Tuning a nanobody against a VapC family toxin

The target was a VapC family toxin from a type II toxin-antitoxin system in a Chloroflexota bacterium. The binding site lay across several helices and the loops beside them.

Target sequence, possibly a single domain of the protein: MKRVVLDATGLISWFGPGGGRNRLRTEYEQGLLTVVAHRQLTESVLATLAASGTWERDRLIRVASELDRLDFELHEPPIAEVAGWIARGLTADQARSAALASSMDLSLVTADPDVLSQAGTVAGSS

Starting nanobody, 116 residues: QVQLVESGGGLVRTGGSLRLSCAASGSIRGFSFFKWYRQAPGLQREWIATIFFPDLVFYASSVEGRFTGSRENEETVYLYLNNLEPEDTAVYYCEVVNINSKESYWGQGTQVTVSS

Backbone model:
Amino acid sequence: MKRVVLDATGLISWFGPGGGRNRLRTEYEQGLLTVVAHRQLTESVLATLAASGTWERDRLIRVASELDRLDFELHEPPIAEVAGWIARGLTADQARSAALASSMDLSLVTADPDVLSQAGTVAGSS
Amino acid sequence: QVQLVESGGGLVRTGGSLRLSCAASGSIRGFSFFKWYRQAPGLQREWIATIFFPDLVFYASSVEGRFTGSRENEETVYLYLNNLEPEDTAVYYCEVVNINSKESYWGQGTQVTVSS
Repeated sequence: MKRVVLDATGLISWFGPGGGRNRLRTEYEQGLLTVVAHRQLTESVLATLAASGTWERDRLIRVASELDRLDFELHEPPIAEVAGWIARGLTADQARSAALASSMDLSLVTADPDVLSQAGTVAGSS
Repeated sequence: QVQLVESGGGLVRTGGSLRLSCAASGSIRGFSFFKWYRQAPGLQREWIATIFFPDLVFYASSVEGRFTGSRENEETVYLYLNNLEPEDTAVYYCEVVNINSKESYWGQGTQVTVSS
């Protein structure tokens, strides 16, 4: 079973008009891969989407329900690895995803240019 | 330091169209997304669109179907205004927000005036 780490920018890309055609999302929904993530990922995505505009309550609740139905493999990254990535210039949220990828020897799927440049040894584009 | 400049506003008749541009100068670091707002005289600023990626744009219900947002690159977004009505008369503002630091920058706005 293929396993990848997905970060907030990678998951946000699933929610647009083209999100249903996202290759990684399609493979996940078909059971062809498992998504690995840190425990705060869906809350971080919801907060980002909520802050992105003035949302009607029902619309935001529908997004939260979609996030809640996701069956990701959740892990807490080793704090020492997180600290190492922060020292390289990543924010705490970016570092959690990079640390999962490095500690578990998995690829990280991201749309974040900082993550691609700073963690290129483990990161790839979504 | 990032500076945003909106452009493309003007006077159009009811039913007309305009393309607004928002261009950032300076280095935009990390993942950032753009928001469009408008403010009519005497009213509060109204959020109208948010652009994360070229294919990921959210709209307020008041403009959905008539306005289309797009992103050319990391520093430039557009807002296509179609089927304009006098109620769309406002100053249109662009904001860029870094997803991680939450730092944001605003433009000075561009005037759109729709005549009957």

Residues are numbered sequentially along each chain, not by an antibody scheme. At the start, the binder's CDR2 lay against target I12, L49 and W55, while CDR1 and CDR3 reached both the helix carrying target T48 and S52 and the acidic area around target D112 and D114. A script chose the changes, applying each step to the best design so far, called the current lead. Nothing was measured in a lab: every structure and outcome here was a computed prediction.

Step 1. With D55N in the binder, predicted affinity for the target stayed about where it was. The CDR2 aspartate only grazed target P17 and G18, and the asparagine only grazed P17. Removing a charge so near the rim probably mattered little, and the starting design remained the current lead.

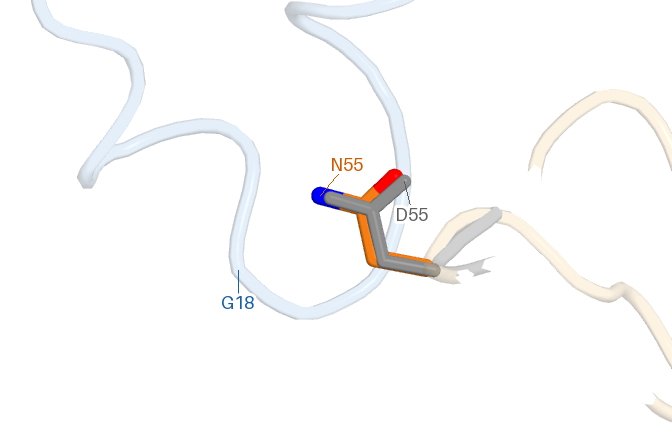
Binder change D55N near target G18, with the old side chain gray, the new one orange and the target's residues blue. Throughout, dashed lines are the polar contacts of just the one model drawn; a bond that most other predictions lack is treated as absent in the text.

Step 2. The binder changes F31N and V57T seemed to hurt predicted binding badly. F31 in CDR1 had rested against target T9, D112 and P113, whereas V57 in CDR2 only brushed target P17. The variant could not be placed reliably on the target. Losing the ring was a plausible cause, but the changes came together, and both were dropped.

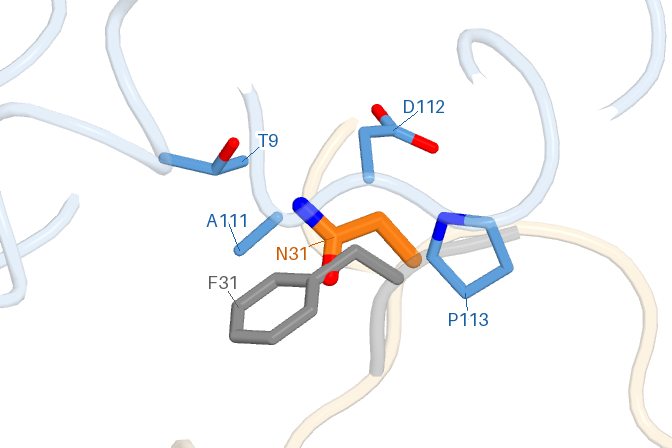
Binder change F31N with target T9, A111, D112 and P113.

Step 3. N100R in the binder was expected to lower affinity for the target. This CDR3 asparagine had sat against target T91 and Q94 and hydrogen-bonded to D112. The longer arginine may have upset that arrangement, though the variant's position was too uncertain to tell. The current lead kept N100.

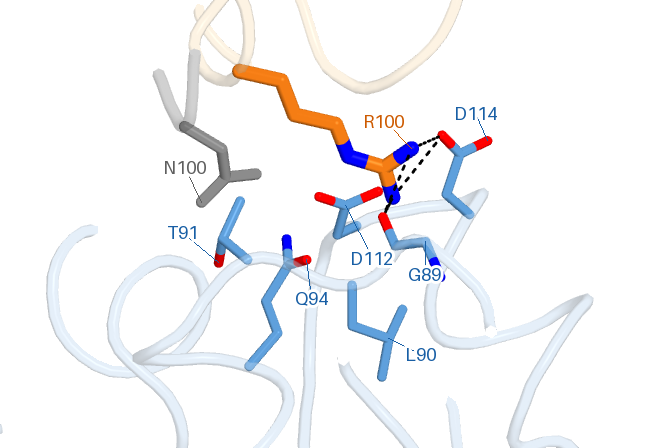
Binder change N100R with target T91, Q94, D112 and D114.

Step 4. The predicted effect of K35R and V57T on binding, judged against the current lead, was an improvement. In CDR1, R35 kept the lysine's hydrogen bond to the backbone of target A51, though not its packing against S52. Binder T57 skimmed target P17 as the valine had, and binder N100 lost contact with target Q94. These contacts did not explain the gain, but the pair formed the new current lead.

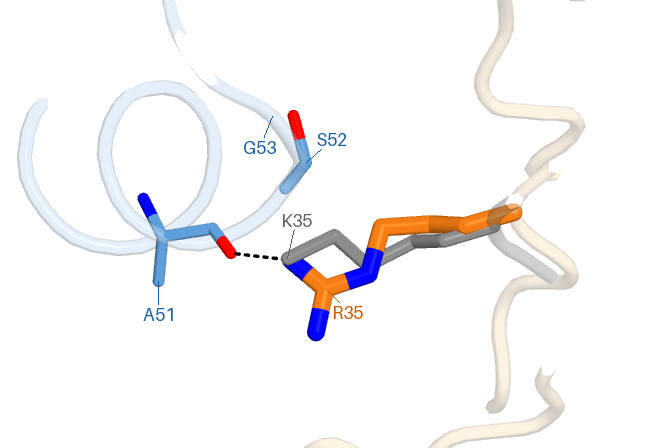
Binder change K35R with target A51, S52 and G53.

Step 5. L56T left the nanobody a stronger binder in the prediction. The CDR2 leucine had touched target I12, S13 and G16, while the threonine kept only S13, and binder F53 eased away from target A111. A small polar side chain may have suited a spot beside a serine, although the contacts alone showed no clear benefit. T56 was carried forward.

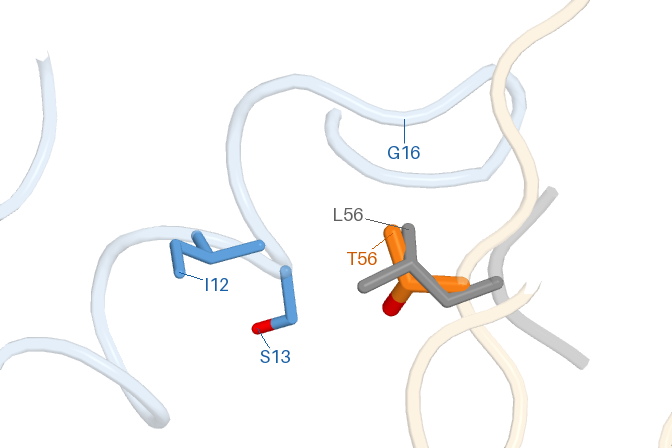
Binder change L56T with target I12, S13 and G16.

Step 6. When N100R was tried on this newer lead, predicted affinity hardly moved. Binder R100 kept the contact with target T91 and added a hydrogen bond to the backbone of target G89 and a salt bridge with D114. By now the asparagine had been leaning on T91 alone, so there may have been less to lose than in step 3. The added bonds brought no clear gain, and the change was not kept.

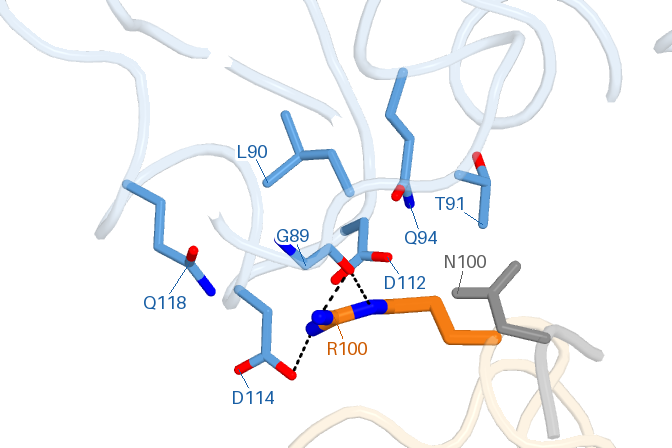
Binder change N100R with target G89, T91, D114 and Q118.

Step 7. Together, the binder changes R35K and F58D appeared to do great harm to modelled binding, leaving no dependable placement. F58 in CDR2 had nestled among target I12, F15, G16, L49 and W55, a largely hydrophobic patch where a carboxylate would be costly to bury. Both lysine and arginine at binder position 35 had previously bonded to the backbone of target A51, so F58D was the likelier cause. Neither change was retained.

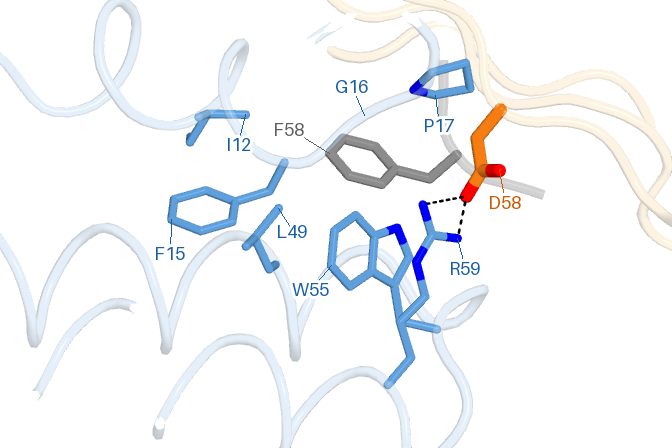
Binder change F58D with target I12, F15, G16, L49 and W55.

Step 8. F31N with N100R in the binder was expected to leave affinity roughly intact. N31 gave up the ring's contacts with target T9 and I12, kept D112 and picked up P113, which binder F53 now also touched. R100 again bonded to target G89 and D114. Unlike in step 2, losing F31 was tolerated, suggesting that its value depended on the surrounding residues. The current lead stood.

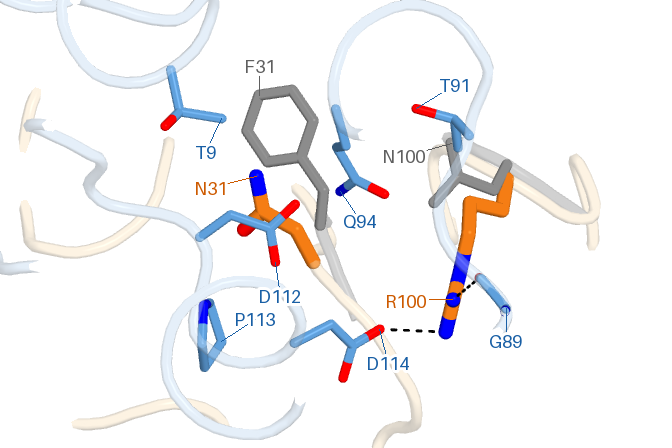
Binder changes N100R and F31N with target T9, G89, T91, D112, P113 and D114.

Step 9. Judged against the current lead, F33Y and F53Y improved computed binding. Each added a hydroxyl to a binder ring. Y33 in CDR1 stayed against target S52, while Y53 in CDR2 settled onto target P113, where the phenylalanine had merely grazed A111. Binder R29 also gained a salt bridge with target D114. Aromatic rings often pack well on proline, so that contact and the charge pair may both have helped. The changes were kept together, their separate shares unknown.

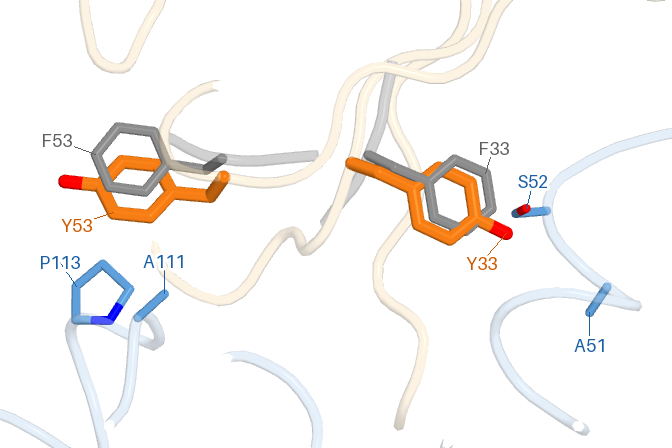
Binder changes F33Y and F53Y with target A51, S52, A111 and P113.

Step 10. Y33G left the nanobody a far weaker predicted binder, with no trustworthy position on the target. Glycine removed the ring that had covered target S52 and may also have loosened CDR1. Since this change came alone, it pointed to a real need for a side chain here, and Y33 stayed.

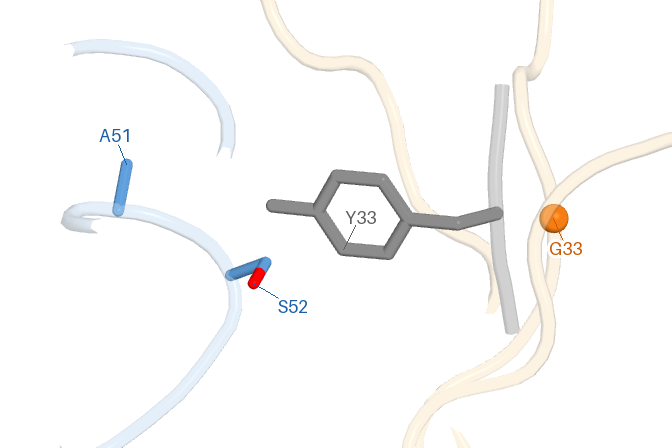
Binder change Y33G, laid onto the earlier design's pose, with target A51 and S52.

Step 11. With F52K and Y59E in CDR2, predicted affinity fell sharply, and the complex could not be modelled with confidence. Binder F52 had fitted against target I12, T48, L49 and S52, probably a poor setting for a charged lysine. Binder Y59 had bonded to target R59 through its own backbone, which glutamate could in principle also do. That made F52K the stronger suspect, without isolating it. Both were discarded.

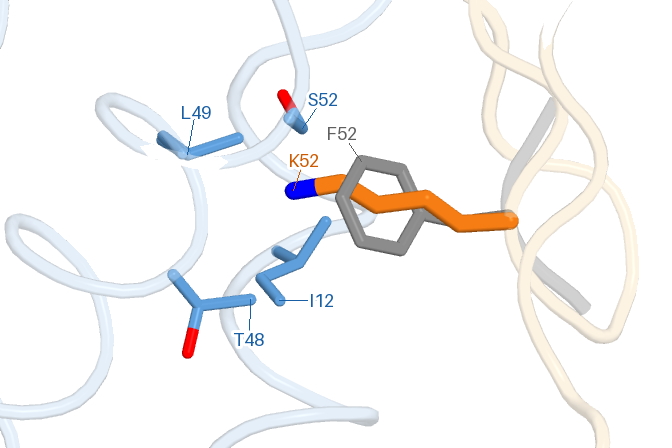
Binder change F52K, laid onto the earlier design's pose, with target I12, T48, L49 and S52.

Step 12. The binder changes Y33Q and I99H seemed to hurt predicted binding severely. Q33 only brushed target T48 and S52, where tyrosine had packed against S52. In CDR3, H99 lost the isoleucine's hold on target T48 and scarcely reached D112. Binder S32 gained contact with target P113, but the R29 salt bridge disappeared. Both polar replacements may have weakened the grip on the helix, and neither was kept.

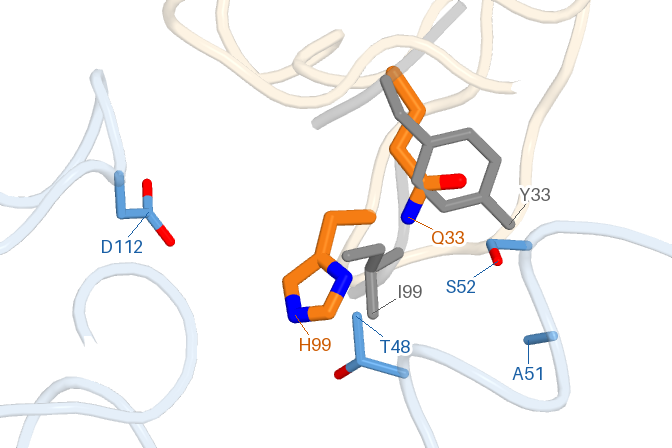
Binder changes I99H and Y33Q with target T48, A51, S52 and D112.

Step 13. F58S in the binder was expected to lower affinity greatly, and no reliable binding arrangement emerged. Serine was presumably too small and polar to cover the patch formed by target I12, F15, G16, L49 and W55. Read alongside step 7, this suggested that losing the ring was damaging even without adding a charge. F58 remained.

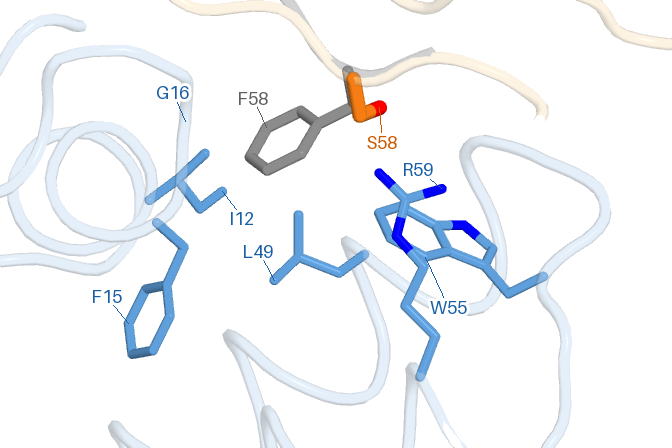
Binder change F58S, laid onto the earlier design's pose, with target I12, F15, G16, L49 and W55.

Step 14. The computed effect of Y33F and T50G on binding was a large reduction. Binder F33 still lay against target S52. In CDR2, T50 had packed against that serine and hydrogen-bonded to its backbone, whereas glycine made no lasting contact. Earlier leads had carried F33, so T50G probably did more of the damage, though the lost tyrosine hydroxyl could have contributed. The current lead was unchanged.

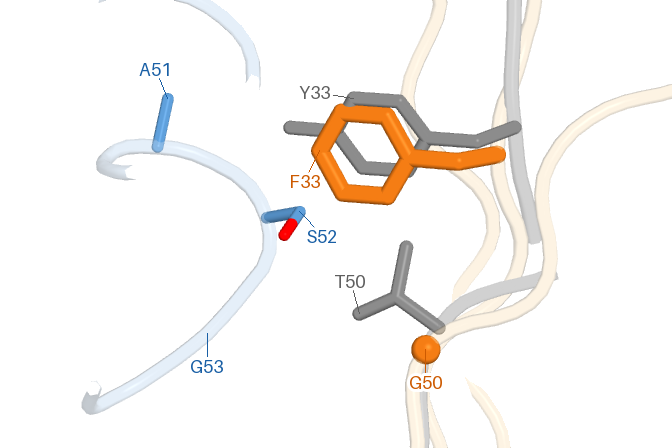
Binder changes Y33F and T50G with target A51, S52 and G53.

Step 15. F52W left the nanobody a much weaker binder by prediction. The tryptophan still touched target I12, T48 and S52 but lost L49. Binder T50 and Y53 stopped packing against target S52 and P113, respectively, and the R29 salt bridge broke. New contacts from binder F31 to target A111 and P113, and from binder N100 to target D112, did not compensate. The larger ring apparently shifted the whole fit, and F52 was retained.

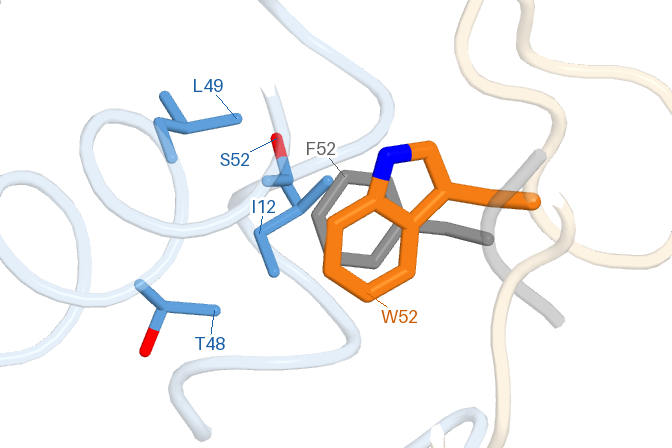
Binder change F52W with target I12, T48, L49 and S52.

The best design overall came from step 9 and carried F33Y, K35R, F53Y, L56T and V57T. It was predicted to bind far better than the start, with moderate confidence in the modelled interface.

Final sequence: QVQLVESGGGLVRTGGSLRLSCAASGSIRGFSYFRWYRQAPGLQREWIATIFYPDTTFYASSVEGRFTGSRENEETVYLYLNNLEPEDTAVYYCEVVNINSKESYWGQGTQVTVSS

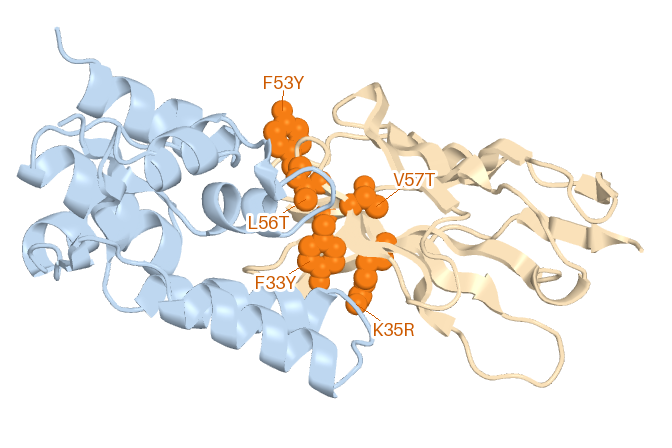
The whole final complex, with the target pale blue, the binder pale orange and the side chains that differ from the start as orange spheres.

Against this target, the predictions favored phenylalanines at binder positions 52 and 58, covering the hydrophobic surface around target I12 and L49. They also favored a close hold on target T48 to S52, with an aromatic ring at binder 33 and probably a hydrogen-bonding threonine at 50, a hydrophobic side chain at 99 and a long donor such as arginine at 35. Toward the edges, they preferred threonine to leucine at binder 56, and the best design set Y53 on target P113 and R29 against target D114.

The predictions argued against shrinking binder 33 or 58 or enlarging 52, and, less directly, against putting charges into the hydrophobic patch or stripping the side chain from 50. Arginine at binder 100 brought no predicted gain even with a new salt bridge, so a good fit at the center appeared to matter more than extra contacts at the rim.